# Fitting a helical minibinder to an S4 domain

A surface that mixes hydrophobic and charged side chains poses a chemical problem: a binder must cover the former without stranding the latter away from water or a partner. Here that surface belonged to an RNA-binding S4 domain-containing protein from a Kordiimonadaceae bacterium.

Target: MSDILSTQRIDVWLWYGRFYKTRSLATKMVRGGKVRLNGKVCKKTSTPVSAEDVLIFSRADDLLIVKIRAFALRRGPASDAQNLYEDLTPVLEKRETKKVIFTSNRERGAGRPTKNERRAIDRLMNRK

Starting 93-residue binder: HLSFSQRVRITLIIFSAIIYRIENALDKQEARGYVTPAERRANRRAVITVERIMATLRMIIRALERRGDDPALLENTRESYEDSKAIKRRAEQ

The predicted pose of the binder on its target:
């Protein structure tokens, strides 16, 4: 009887996804602060990750941004590894530098962003 | 249509990717033990970029505080601000 995984250790997942050649290298990259989970540096190698979590890390000097889709029970071939994630790098790379710069802030009333804050956030999210 | 909270989460990922690249450059400089003149100029530009990220994060924090509807995202945004501040300090050295 096999179990369906809902979480997996971050270092194991990176290894099964074939982002790093060995389990030991994946563990080292996490412990060294080279992997971000949902925007935050993650140094605990046993941290459980879930579907829809977003990872940021490097492979051979290339930055990768991936969304977790699934969990393997073993490290399979490259074609199977690609089913474990969605690569977000191309979409976010087009937006990153010129589109994220915002001007000054303003304090405003309770509960809603100002028009300036909303416009700045909308510009970041609306790729044309 | 994306909700406000979803828009903030995407923004935090974008900012984190920028910070990650700056951090990697700083890590390489530290490991090598010196900073070239070209790298010194790049670090000054990085400080400006991080200052802009921090200003945007302050606006988002204030908006989340006023809304009061996503305390976990508020805490994540505050942590992103502090991470950015630490990277700015490293780039200024």
């Amino acid at each position: 009887m096999s179990d369906i995984l809902s979480t997996q250790r971050i270092d194991v997942w990176l290894w099964y996804g074939r982002f790093y050649k060995t389990r030991s290298l994946a563990t080292k990259m996490v412990r060294g602060g080279k992997v971000r989970l949902n925007g935050k540096v993650c140094k605990k190698t046993s941290t459980p990750v879930s579907a829809e979590d977003v990872l940021i890390f490097s492979r051979a000097d290339d930055l990768l941004i991936v969304k977790i889709r699934a969990f393997a029970l073993r490290r399979g071939p490259a074609s199977d590894a690609q089913n474990l994630y969605e690569d977000l790098t191309p979409v976010l790379e087009k937006r990153e530098t010129k589109k994220v710069i915002f001007t000054s802030n303003r304090e405003r009333g309770a509960g809603r962003p100002t028009k300036n804050e909303r416009r700045a956030i909308d510009r970041l999210m609306n790729r044309k | 249509h994306l909700s406000f909270s979803q828009r903030v989460r995407i923004t935090l990922i974008i900012f984190s990717a920028i910070i990650y690249r700056i951090e990697n450059a700083l890590d390489k400089q530290e490991a090598r033990g010196y900073v070239t003149p070209a790298e010194r100029r790049a670090n000054r530009r990085a400080v400006i970029t991080v200052e802009r990220i921090m200003a945007t994060l302050r606006m988002i924090i204030r908006a989340l505080e006023r809304r009061g509807d996503d305390p976990a995202l508020l805490e994540n945004t505050r942590e992103s601000y502090e991470d950015s501040k630490a990277i700015k300090r490293r780039a200024e050295q």

All structures and effects on binding were computed, not measured. Each design was made from the current lead, initially the starting binder. Mutations were always in the binder, and target residues are labelled as such.

## Serine 16 to glutamate, threonine 56 to serine, arginine 58 to leucine, arginine 67 to lysine

Ser16 hydrogen-bonded to target Arg36 and the backbone of target Gly39; the other three lacked steady contacts. The design ranked far worse and could not be placed reliably. Glutamate may have been too long for serine's niche.

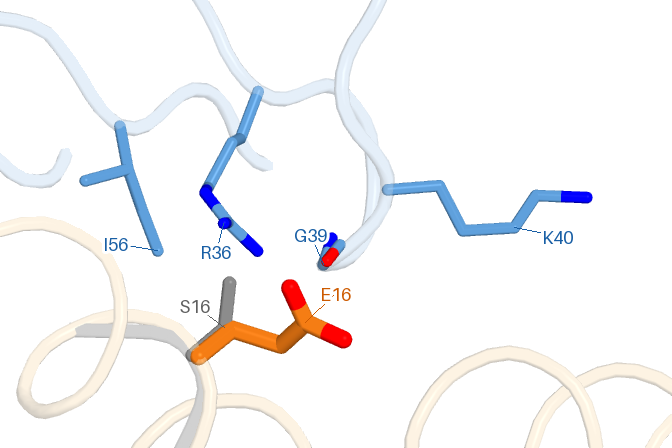
Serine 16 (gray) to glutamate (orange), overlaid on the earlier pose near target Arg36, Gly39 and Lys40 (blue). Each close-up shows one of several predicted models, with close polar atoms joined by dashes; the description keeps to bonds found in a majority of the models.

## Isoleucine 19 to leucine, arginine 52 to methionine, arginine 66 to alanine, arginine 67 to serine

Ile19 grazed target Arg36, while the binder's three arginines had no steady partners. These mutations were predicted to weaken binding. The binder shifted, bringing Met52 against target Ile101 and Ser104, and Ile14 against target Glu96, gains that left the decline unexplained.

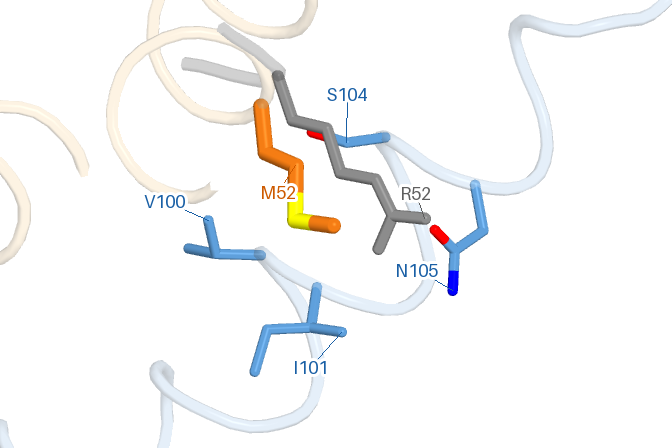
Arginine 52 to methionine, near target Ile101 and Ser104.

## Phenylalanine 4 to methionine, arginine 7 to leucine, arginine 52 to asparagine, glutamate 79 to isoleucine

Of these, only Glu79 had a steady contact, a salt bridge to target Lys40. The design scored far below the current lead. Its placement was uncertain, possibly because isoleucine could not pair with that positive charge.

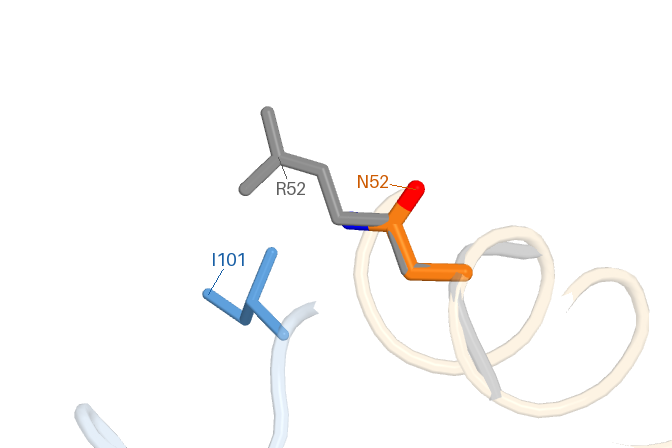
Arginine 52 to asparagine, overlaid near target Ile101.

## Isoleucine 13 to histidine, tyrosine 20 to tryptophan, threonine 56 to tyrosine, alanine 63 to serine

Ile13 rested on target Asn38 and Val54. Tyr20 hydrogen-bonded to target Lys34 and Ser58 and lay against target Arg36, Ile56, Phe57 and Leu63. The set was expected to reduce affinity sharply, and no dependable complex emerged. Polar histidine or bulky tryptophan may have disrupted the packing.

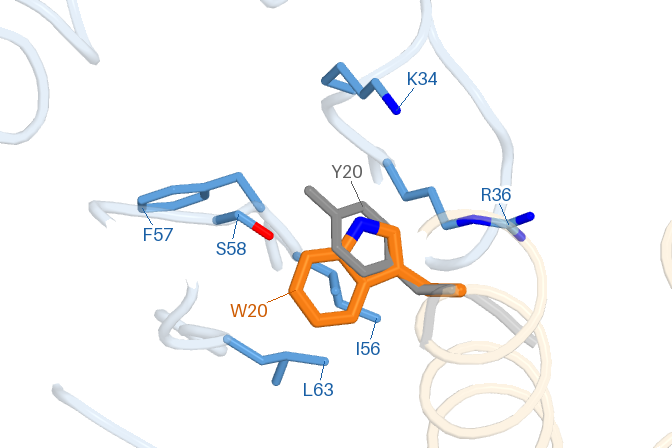
Tyrosine 20 to tryptophan, overlaid near target Ile56, Phe57 and Ser58.

## Tyrosine 20 to leucine, threonine 49 to leucine, asparagine 76 to histidine

Tyr20 supplied both packing and hydrogen bonds, Thr49 lacked a partner, and Asn76 brushed target Lys40. The design ranked better and became the current lead.

Leu20 gave up the hydrogen bonds but still covered target Arg36, Ile56, Phe57 and Leu63. As the binder shifted, Ala17 met target Ile56, His76 settled against target Lys40, and Leu49 grazed target Val100. Hydrophobic fit perhaps mattered more than hydrogen bonding at position 20, although no mutation was tested alone.

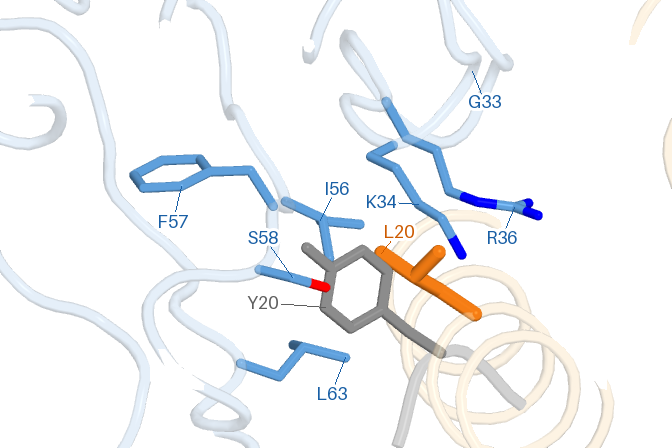
Tyrosine 20 to leucine, near target Arg36, Ile56, Phe57 and Leu63.

## Alanine 17 to leucine, leucine 20 to asparagine, aspartate 27 to proline, arginine 52 to glutamate

Ala17 and Leu20 shared target Ile56, Asp27 paired with target Lys34, and Arg52 skimmed target Ser104. The combination was predicted to be strongly deleterious and yielded no reliable placement. Likely liabilities included an amide on a hydrophobic patch and a proline within helix 1.

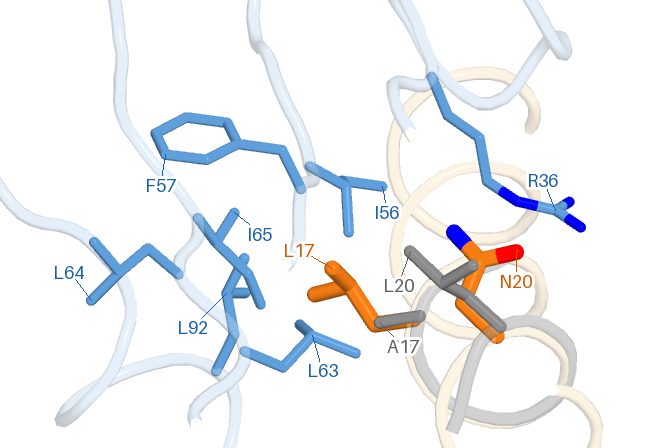
Leucine 20 to asparagine and alanine 17 to leucine, overlaid near target Ile56 and Leu63.

## Arginine 7 to valine, alanine 17 to lysine, arginine 21 to lysine, histidine 76 to alanine

Ala17 touched target Ile56, Arg21 paired with target Glu93, and His76 leaned on target Lys40. This design ranked far worse, with its binding geometry unresolved. Lys17 may have forced a long, charged side chain into space suited to a methyl group.

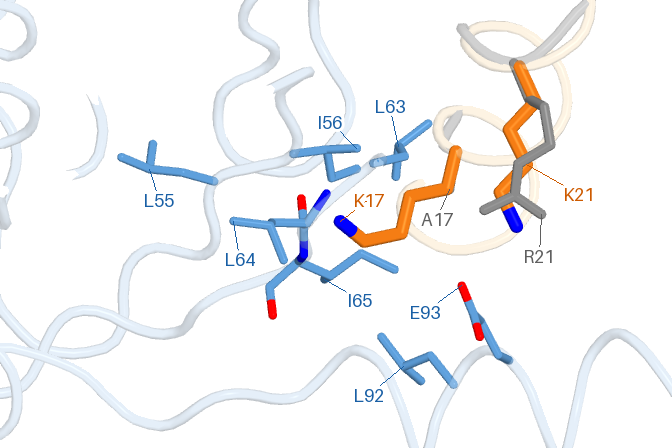
Alanine 17 and arginine 21 to lysine, overlaid near target Ile56 and Glu93.

## Alanine 25 to methionine, threonine 56 to isoleucine, methionine 59 to threonine, aspartate 83 to glutamate

Asp83 grazed target Val41; the others made no lasting contact. The mutations were expected to enhance affinity, and all four were carried forward. In a shifted pose, only Glu83 among them engaged the target, forming a salt bridge with its Arg36. The extra methylene plausibly supplied the reach, though the other mutations may have helped indirectly.

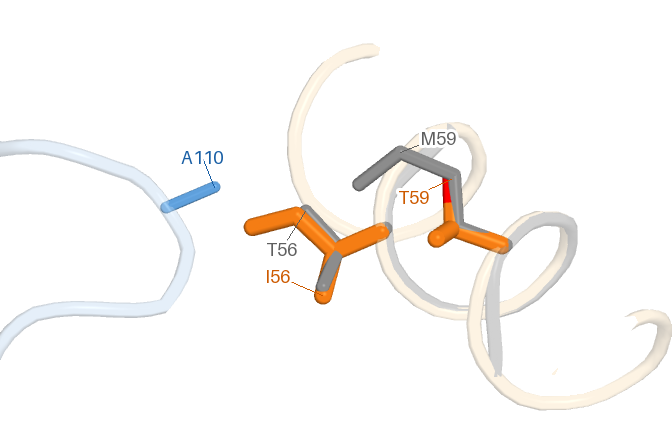
Threonine 56 to isoleucine and methionine 59 to threonine, near target Ala110, with the old binder overlaid.

## Glutamine 6 to threonine, isoleucine 56 to leucine

Neither binder residue touched the target steadily. The pair was predicted to be neutral and was not kept. Although the pose moved, neither replacement found a partner, consistent with positions outside the interface.

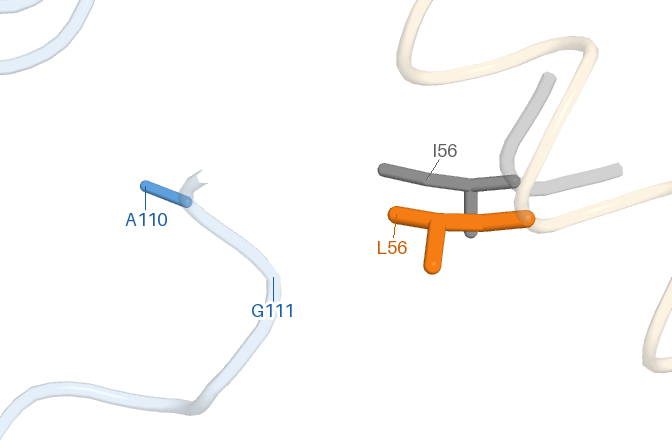
Isoleucine 56 to leucine, near target Ala110 and Gly111.

## Serine 16 to aspartate, alanine 17 to valine, glutamate 79 to aspartate

Ser16 bonded to target Arg36 and Gly39, Ala17 met target Ile56, and Glu79 paired with target Lys40. The design scored far below the current lead, and its pose was unreliable. Crowding at positions 16 and 17, or a shorter reach at 79, could have been responsible.

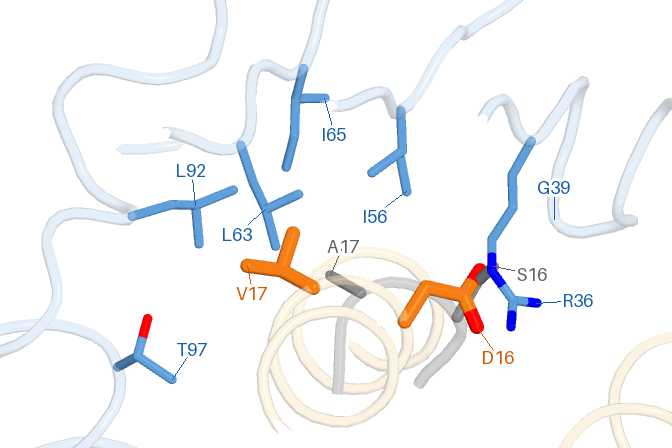
Serine 16 to aspartate and alanine 17 to valine, near target Arg36, Gly39 and Ile56.

## Isoleucine 14 to arginine, alanine 17 to threonine

Ile14 lay against target Glu96, and Ala17 against target Ile56. The pair was predicted to weaken binding greatly. Arg14 instead met target Leu92, and Thr17 target Ile65. A larger residue at 17 may have displaced the helix, but the arginine's effect could not be separated.

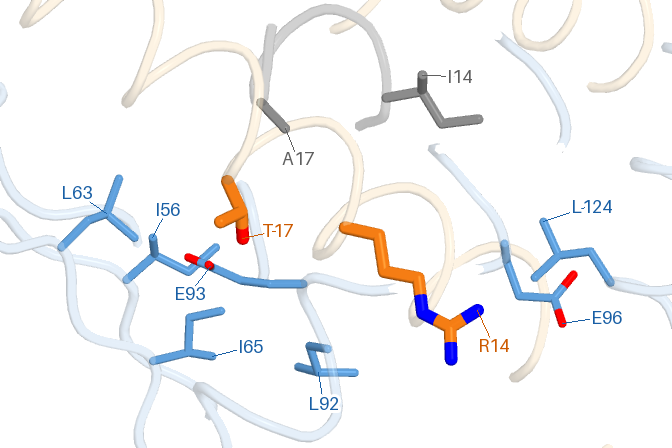
Alanine 17 to threonine and isoleucine 14 to arginine, near target Ile56, Ile65 and Leu92.

## Isoleucine 18 to glutamate, arginine 52 to tyrosine, glutamate 79 to alanine, glutamate 83 to phenylalanine

Ile18 touched target Thr97 and Arg52 target Ser104, while Glu79 and Glu83 paired with target Lys40 and Arg36, respectively. The design ranked far worse and lacked a trustworthy pose. Removing both salt bridges from helix 3 probably contributed.

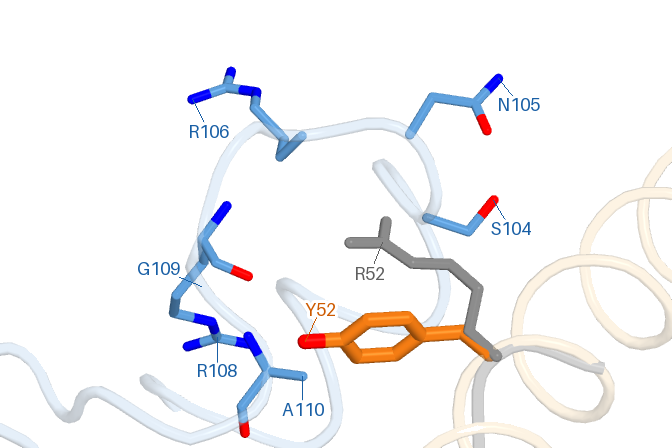
Arginine 52 to tyrosine, overlaid near target Ser104 and Asn105.

## Leucine 20 to aspartate, leucine 49 to phenylalanine, glutamate 83 to tyrosine

Leu20 covered the patch around target Ile56, Leu49 contacted target Val100 and Ile101, and Glu83 paired with target Arg36. The mutations were expected to reduce affinity substantially, and the binder's position became uncertain. Burying Asp20 would probably have been costly, as would losing the salt bridge.

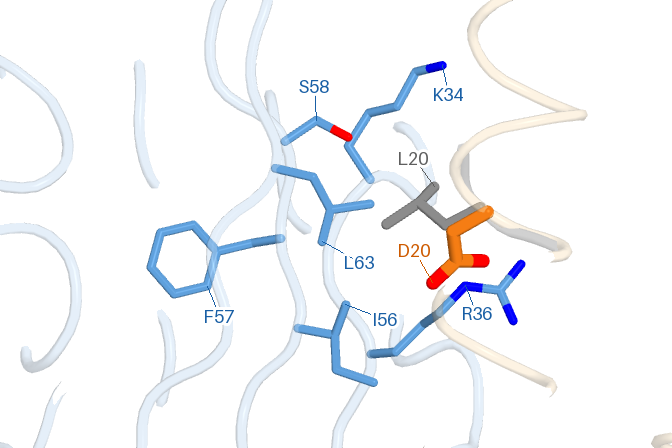
Leucine 20 to aspartate, overlaid near target Ile56, Phe57 and Leu63.

## Leucine 2 to methionine, lysine 28 to glutamate, arginine 52 to lysine, glutamate 83 to glutamine

Lys28 brushed target Asp61, Arg52 touched target Ser104, and Glu83 bridged to target Arg36. Together these mutations were predicted to be highly deleterious. In the shifted complex, Glu28 approached the negative target Asp61, Lys52 lost contact, and Gln83 only grazed target Arg36, Gly39 and Val41. Poorer charge matching was a likely cause.

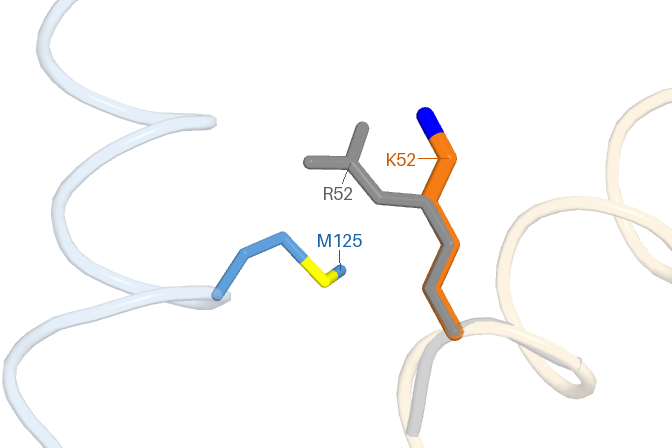
Arginine 52 to lysine, near target Met125, with the old binder overlaid.

## Isoleucine 13 to leucine, isoleucine 87 to leucine

Ile13 contacted target Asn38, Val54 and Ile56; Ile87 had no steady partner. The design scored above the current lead and replaced it. The pose shifted, Leu13 kept only target Asn38 and Val54, Leu87 remained unengaged, and Arg21 left target Leu63. These contacts did not explain the gain.

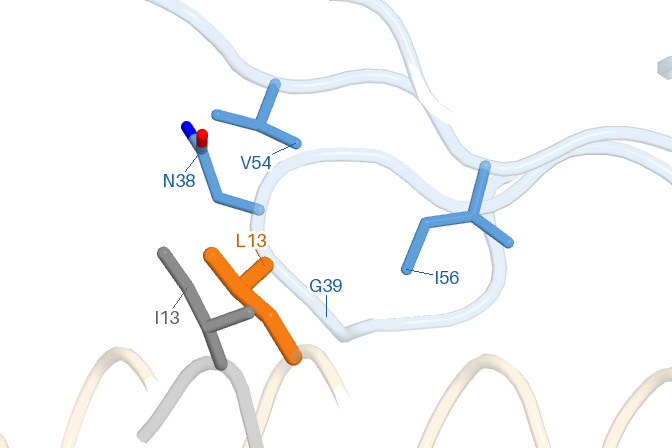
Isoleucine 13 to leucine, near target Asn38, Val54 and Ile56.

## Leucine 13 to isoleucine, leucine 49 to threonine, glutamate 51 to arginine, threonine 59 to arginine

Leu13 rested on target Asn38 and Val54, and Thr59 hydrogen-bonded to the backbone of target Gly111. The design ranked about level with the current lead and was set aside. Despite a shift, Ile13 kept both partners, while Arg59 lost the hydrogen bond, suggesting that it was dispensable.

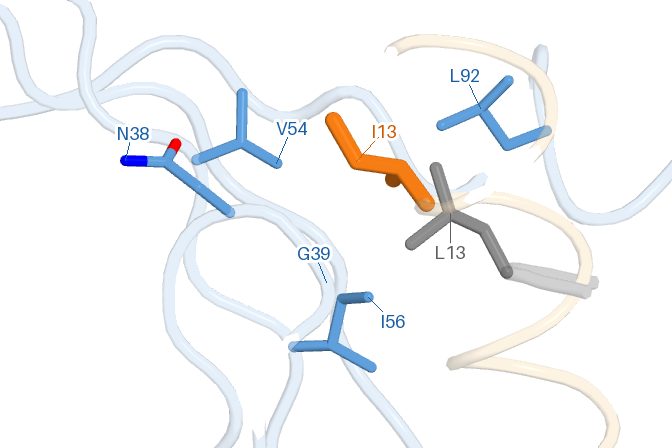
Leucine 13 to isoleucine, near target Asn38 and Val54.

## What the predictions favored

The best design ranked far better than the start and carried Leu13, Leu20, Met25, Leu49, Ile56, Thr59, His76, Glu83 and Leu87.

Its sequence: HLSFSQRVRITLLIFSAIILRIENMLDKQEARGYVTPAERRANRRAVILVERIMAILRTIIRALERRGDDPALLEHTRESYEESKALKRRAEQ

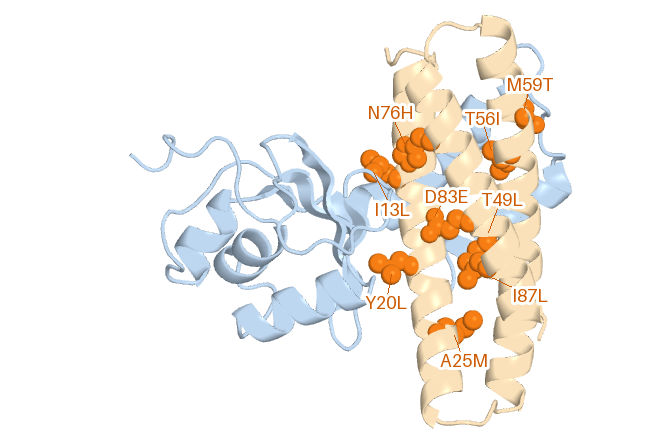
The final complex, with the target pale blue, the binder pale orange and mutated side chains as orange spheres.

Because mutations came in groups, preferences at single positions remained inferences. On helix 1, the predictions favored aliphatic residues at 13 and 14, a small hydrogen-bonding Ser16 beside target Gly39, a compact Ala17, and Leu20 over target Ile56, Phe57 and Leu63.

Around this core they favored complementary charges: Glu23 and Glu83 for target Arg36, Asp27 for target Lys34, Glu79 for target Lys40, and Arg21 for target Glu93. Binder positions 49, 56 and 59 on helix 2 appeared more tolerant.

The predictions argued against acids at 16, anything larger than alanine at 17, tryptophan or small polar residues at 20, a negative charge near target Asp61, and replacing the glutamates at 79 and 83.